# Fitting a helical minibinder to phosphoheptose isomerase

Let's begin with an aspartate, which sits on a loop and places its negative charge beside a patch of nonpolar side chains. It belongs to our target, bacterial phosphoheptose isomerase, and facing it is an 88-residue minibinder. Every structure and every shift in binding described here comes from computation, and none from experiment.

The target: MKESACAAVDTLIARYPALEPCGGDIRAAIEALVLCYRTGGKLIVCGNGGSASDAEHIVGELMKGFLLPRHLGEDMLDKLHAVCDVTDPKTVDYFMQNLQGALPAISLPSQLAISTAFSNDQAPDLTFAQQVLGLGKQGDVLLGITTSGNSKNVLYAFRMAQALGLTPIALTGASGGKCVSGGYADITIKAPAEETYKIQEYHLPIYHTLCIAVEEEFFGAE

The starting binder: SGYLEELFAAKQELFDLQVYLGRAARRGVPDEEFERVYRRVERRAREVERALREAARRYGPSKLLDALLAAVERLLEKARILYEQQMR

Computed backbone of the complex, before any changes:
Amino acid sequence: MKESACAAVDTLIARYPALEPCGGDIRAAIEALVLCYRTGGKLIVCGNGGSASDAEHIVGELMKGFLLPRHLGEDMLDKLHAVCDVTDPKTVDYFMQNLQGALPAISLPSQLAISTAFSNDQAPDLTFAQQVLGLGKQGDVLLGITTSGNSKNVLYAFRMAQALGLTPIALTGASGGKCVSGGYADITIKAPAEETYKIQEYHLPIYHTLCIAVEEEFFGAE
Amino acid sequence: SGYLEELFAAKQELFDLQVYLGRAARRGVPDEEFERVYRRVERRAREVERALREAARRYGPSKLLDALLAAVERLLEKARILYEQQMR
Repeated sequence: MKESACAAVDTLIARYPALEPCGGDIRAAIEALVLCYRTGGKLIVCGNGGSASDAEHIVGELMKGFLLPRHLGEDMLDKLHAVCDVTDPKTVDYFMQNLQGALPAISLPSQLAISTAFSNDQAPDLTFAQQVLGLGKQGDVLLGITTSGNSKNVLYAFRMAQALGLTPIALTGASGGKCVSGGYADITIKAPAEETYKIQEYHLPIYHTLCIAVEEEFFGAE
Repeated sequence: SGYLEELFAAKQELFDLQVYLGRAARRGVPDEEFERVYRRVERRAREVERALREAARRYGPSKLLDALLAAVERLLEKARILYEQQMR
């Protein structure tokens, strides 16, 4: 990994010294994401309530430029030139000027149709697991955000991830809950707080750091 | 860099062994076939363990590497339990 990507954790801890005990787990999560993207995988994110909003936020930071320019390369230019109408050359220019390199990610709470239909027709606590079944591929990462560490729908999604060969990563509060004790996650980042809103306040700079580090690795200068 | 690529290869093999073991156990194969499955899972998992420990010496320790070593131990324990149940 690039030194600038590695430095993101040190910068986080300097701003939030209380996060020092989870620095190793944050670094491991960054490594898992880098491995995932190097092998053509994607990030799948789930969570409830405020953690559902966090999942959407993470996807937004990965699917377009966050802090760095992510210009499309010559391979994409070649592909666009092959399919775009020769009588409209401005379309290729418009795509190349405005589209940004993406790190594939999807938020499960945002999937309105499948979430409501599955909850009504089948089982509400399996809506995330059902989406992992449909979307997950070996080598993908599932990031489950659960302040208690015990949210059933997140834990079921982790079991599905394990069955399919995804890497399950938990973002929790101080206890880690069943994410740790039940062996649901390979890596658990335990924010040092007990109350849900305080946990979520720590989650924000943590997941910004994940996004910064991964962006630096793939789009940062050598 | 070879570090993350080595961890990817380890993770891939552990998952393949997990599926291989689980399929044999669910299907209820003959004792001789299950013994071959068990011996292969044990041998390959130990090779992955050695490769991960060598990676730790070469690149230094990490929590991701620790998670993979824990996955090796879980696979070996599962295999041992299933073998004992089969050969009971």

That aspartate is D186. The binder meets the site with helices 1 and 3. We compare each candidate with the parent, the best design so far, and keep its replacements only if it ranks higher.

## The charged rim

Our first candidate, E5T, ranks lower than the parent. E5, on binder helix 1, forms a salt bridge with target R38. Threonine is short and neutral, and the model finds no reliable placement for this binder.

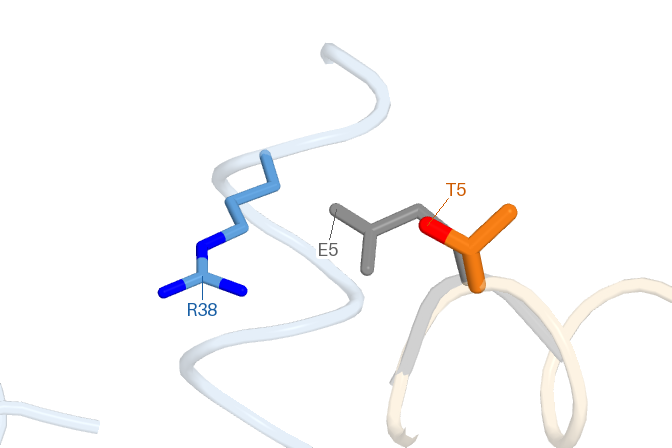
E5T beside target R38, with the old side chain gray, the new one orange and target residues blue. Only one of the repeated predictions is pictured each time, with dashes for its possible hydrogen bonds; some don't hold up in repeat predictions, and the text doesn't count them.

E5I+K63I is also disfavored by the calculation. K63, on binder helix 3, rests against target G24 and pairs with D25. The isoleucines remove the charges behind both salt bridges, but with the pose uncertain we cannot divide the blame.

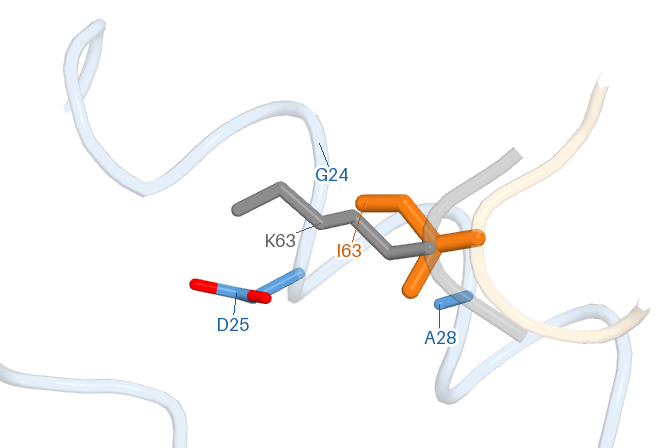
K63I with target G24, D25 and A28.

K11R is expected to reduce affinity. Binder K11 hydrogen-bonds to target T167 and pairs with D186. Arginine keeps the charge yet gives no dependable pose, so perhaps its broader tip fits poorly.

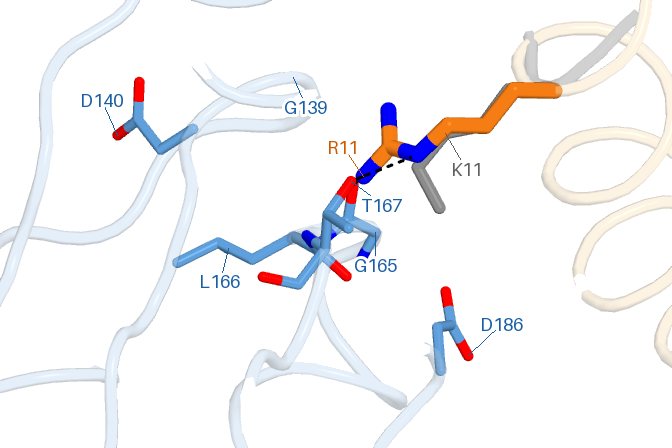
K11R among target G165, T167 and D186.

With K63N, the binder is less likely to bind, by the model. Its placement is unsettled, but a short, neutral amide plausibly cannot replace lysine's attraction to target D25.

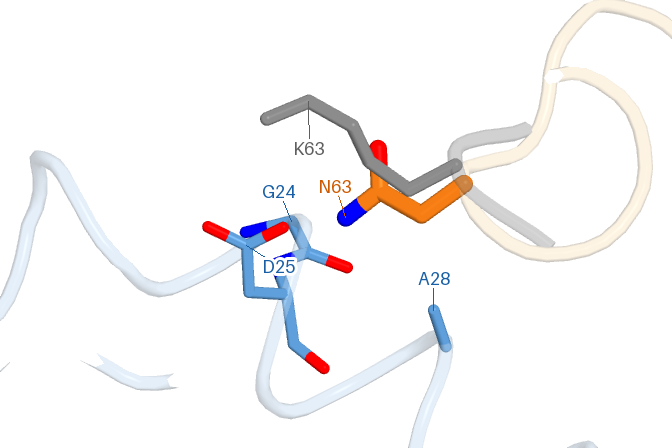
K63N, laid onto the parent's pose, near target G24, D25 and A28.

## The helical face and its neighboring loops

Next comes L64F, which ranks lower. Binder L64 nestles against A28, E31 and A32 on a target helix. A ring may be too bulky in these surroundings, though we have no trustworthy structure to check.

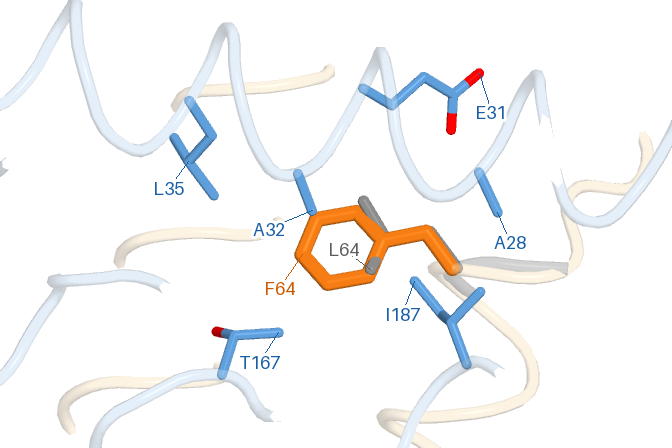
L64F facing target A28, E31, A32, L35 and I187.

The calculation disfavors Q18L+A71R. Binder Q18 hydrogen-bonds to the backbone of target Q162, which a leucine side chain cannot do, while A71 on helix 3 has no steady partner. The new pose is uncertain, and either replacement could be responsible.

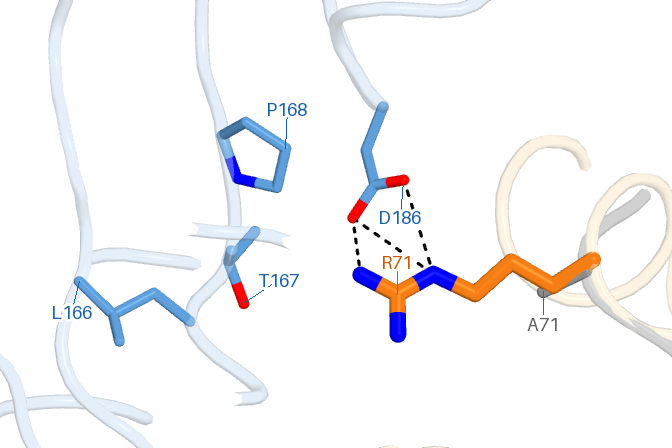
A71R near target T167, P168 and D186.

L4F+D16S is expected to enhance affinity, and becomes the parent. Where binder L4 touches target E31 and V34, phenylalanine also reaches M1, L35 and R38. Binder D16 only grazes target Q138, and serine makes no lasting contact. Elsewhere, binder K63 settles against target D25, E5 and K11 lose their salt bridges, and K11 stops packing against target T167. The ring's wider coverage may outweigh those losses, but neither replacement is tested alone.

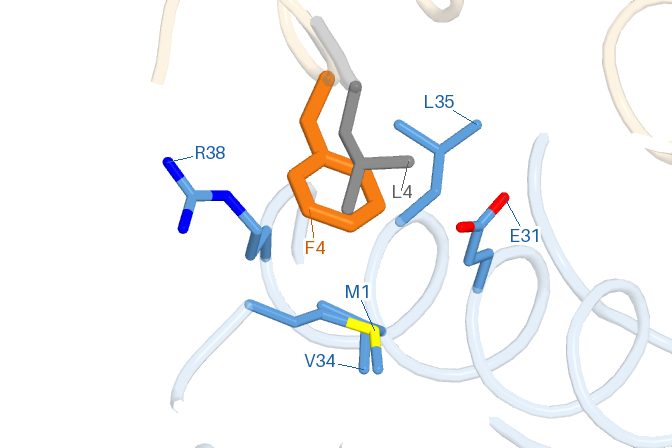
L4F with target M1, E31, V34, L35 and R38.

## Along helix 1

Y3L ranks far lower than this parent. Binder Y3 both lies against target E31 and hydrogen-bonds to it. Leucine has neither ring nor hydroxyl, which may be why no convincing complex emerges.

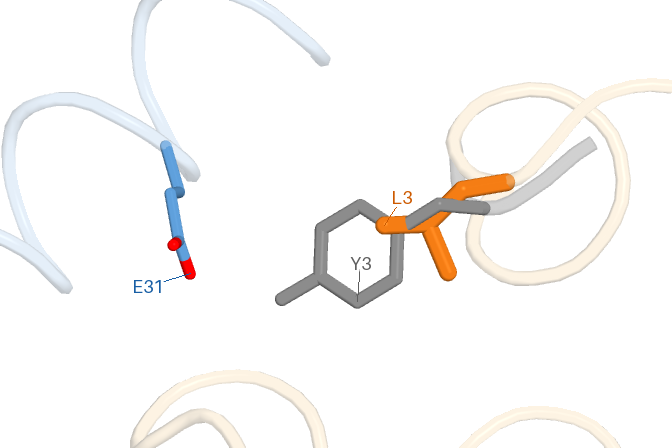
Y3L beside target E31.

Now take F15H, which is strongly disfavored. Binder F15 covers target Q138, A163, L164 and G165, where a helix gives way to a loop. The model cannot place this candidate reliably; histidine is probably too small and polar for that surface.

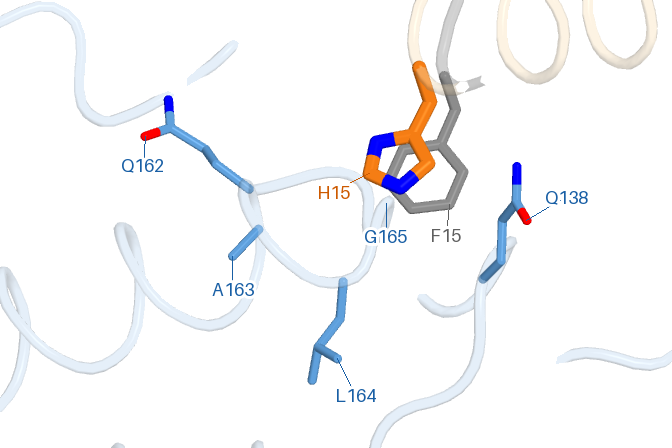
F15H with target Q138 and Q162 through G165.

Q18S leaves the binder much less likely to bind, by the model. Serine can donate a hydrogen bond, but presumably falls short of the target Q162 backbone that glutamine reaches. The pose itself remains in doubt.

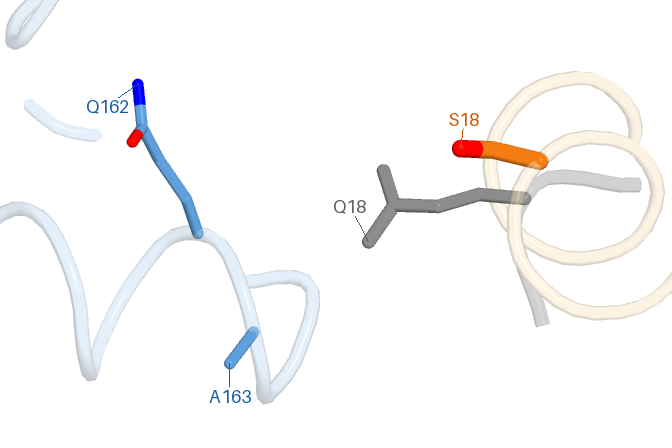
Q18S near target Q162 and A163.

F8A is favored by the calculation, so we keep it. Binder F8 presses on target L35 and T39, whereas alanine hardly brushes them, and binder F15 also loses touch with target A163. These thinner contacts do not explain the gain.

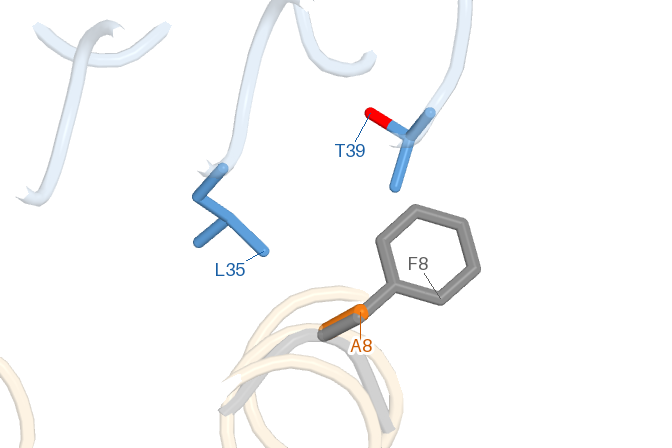
F8A opposite target L35 and T39.

## Along helix 3

We return to L64F, and on this parent it ranks higher and is carried forward. The ring keeps leucine's contacts with target A28, E31 and A32 and adds L35 and I187, while binder F15 regains target A163.

Why the reversal? The parent has since acquired L4F, D16S and F8A. Binder positions 8 and 64 both reach target L35 when they carry a ring, so removing one ring may make room for the other. That is an inference, but the predicted effect of a replacement clearly depends on its background.

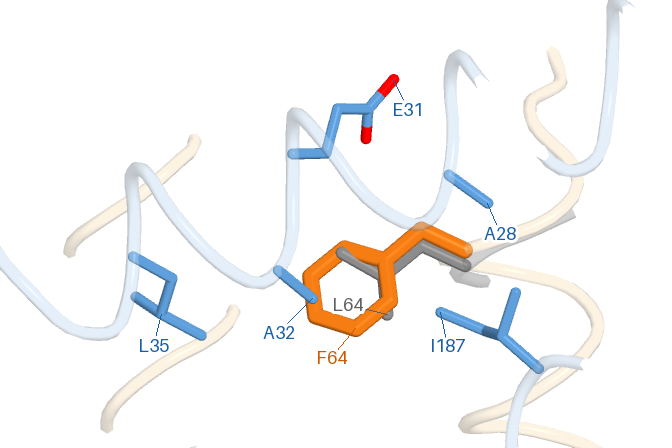
L64F with target A28, E31, A32, L35 and I187.

K63L is expected to reduce affinity sharply. Leucine still lies against target G24 and D25, but the salt bridge to D25 is gone. This is our cleanest hint that the charge matters, and it agrees with the isoleucine and asparagine candidates.

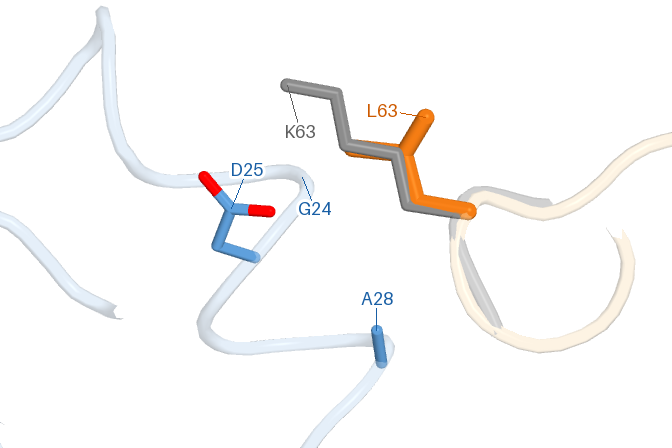
K63L beside target G24, D25 and A28.

R74L ranks lower. Binder R74 forms a salt bridge with target D186, while leucine finds no stable contact. Losing a positive partner for that aspartate is the likely cost.

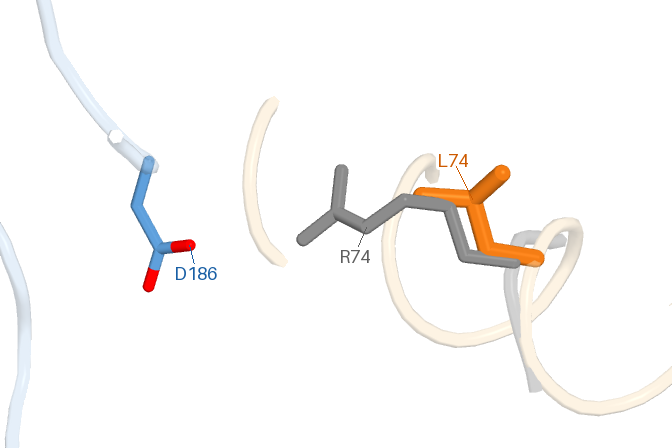
R74L near target D186.

## Across both helices

By the model, F15H+A67V is less likely to bind. Histidine hydrogen-bonds to the backbone of target A163 but retains only G165 of phenylalanine's packing partners. Valine adds target I187 to alanine's contact with D186.

The effects spread: binder L7 meets target L35, binder K63 shifts its packing from target D25 to A28, F4 leaves target E31, and Q18 loses its backbone hydrogen bond. The earlier result for F15H alone makes histidine the suspect, leaving valine's effect unknown.

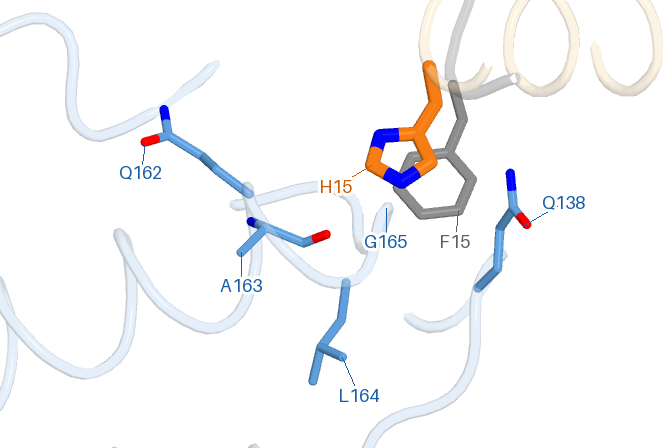
F15H alongside target Q138, Q162, A163, L164 and G165.

The calculation heavily disfavors K11E+K63E. In the parent, K11 leans on target L35 and hydrogen-bonds to T167, while K63 pairs with target D25. No credible pose results. Glutamates would plausibly be repelled by this acidic site, though we cannot separate their effects.

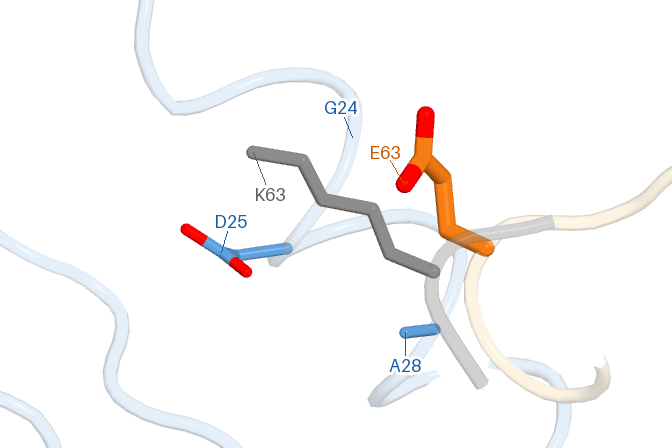
K63E facing target G24, D25 and A28.

For F4Y+F15M, we expect a large drop in affinity. Tyrosine adds a hydroxyl to the ring lying against target V34 and L35, and methionine puts a flexible chain in place of the ring over target A163 to G165. Either could disturb the packing, and the model offers no firm structure to decide.

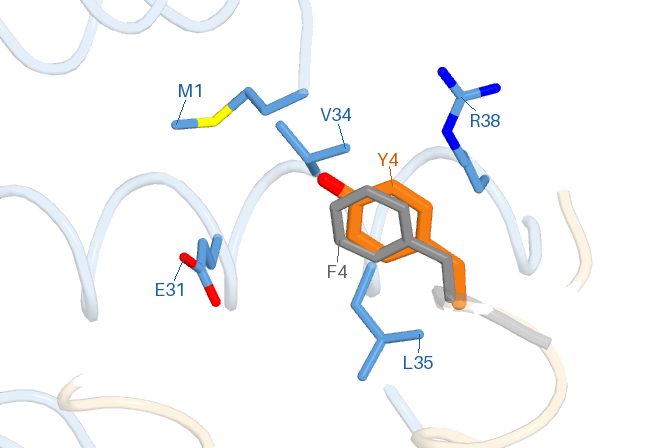
F4Y among target M1, E31, V34, L35 and R38.

Q12N+A71K ranks higher, and both replacements stay. By now binder Q12 only skims target Q138, whereas the shorter asparagine hydrogen-bonds to it. At binder position 71, where alanine has no regular contact, lysine lies against target D186 and forms a salt bridge. Both look useful, but neither can claim the credit alone.

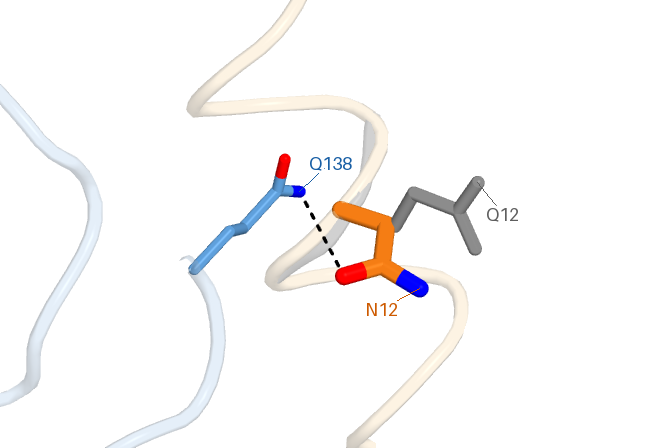
Q12N beside target Q138.

## The whole interface

That last candidate is our best overall. It carries L4F+F8A+Q12N+D16S+L64F+A71K, ranks far higher than the starting binder, and has a confidently predicted interface.

Its sequence: SGYFEELAAAKNELFSLQVYLGRAARRGVPDEEFERVYRRVERRAREVERALREAARRYGPSKFLDALLAKVERLLEKARILYEQQMR

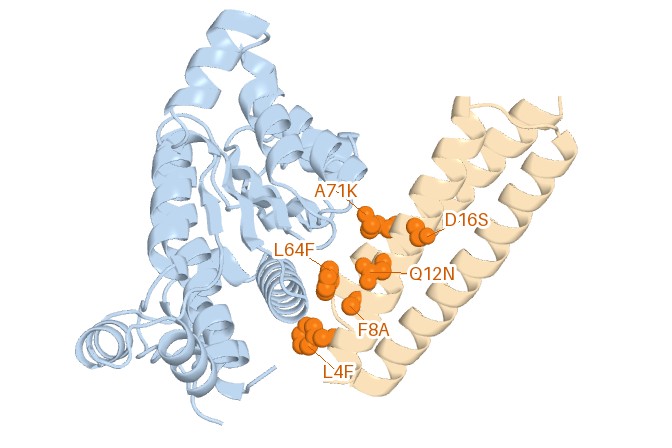
The final complex, with the target pale blue, the binder pale orange and side chains that differ from the start as orange spheres.

So what does this target want? The predictions favor phenylalanines at binder positions 4 and 64, against the target helix bearing E31 and L35, and at 15, over target A163 to G165. The ring at 64 is favored in a background that includes a small residue at 8.

Around that core, they favor positive side chains facing the target's aspartates: K63 for D25, and a partner for D186, supplied earlier by R74 and in the final interface by K71. Hydrogen bonds complete the pattern, from binder Y3 and S62 to target E31, K11 to target T167, N12 to target Q138, and Q18 to the backbone of target Q162.

The predictions argue against removing the positive charge at binder position 63, swapping lysine for arginine at 11, shortening 18 to serine, or putting leucine at 3 or histidine at 15. They also suggest avoiding bulky rings at 8 and 64 together.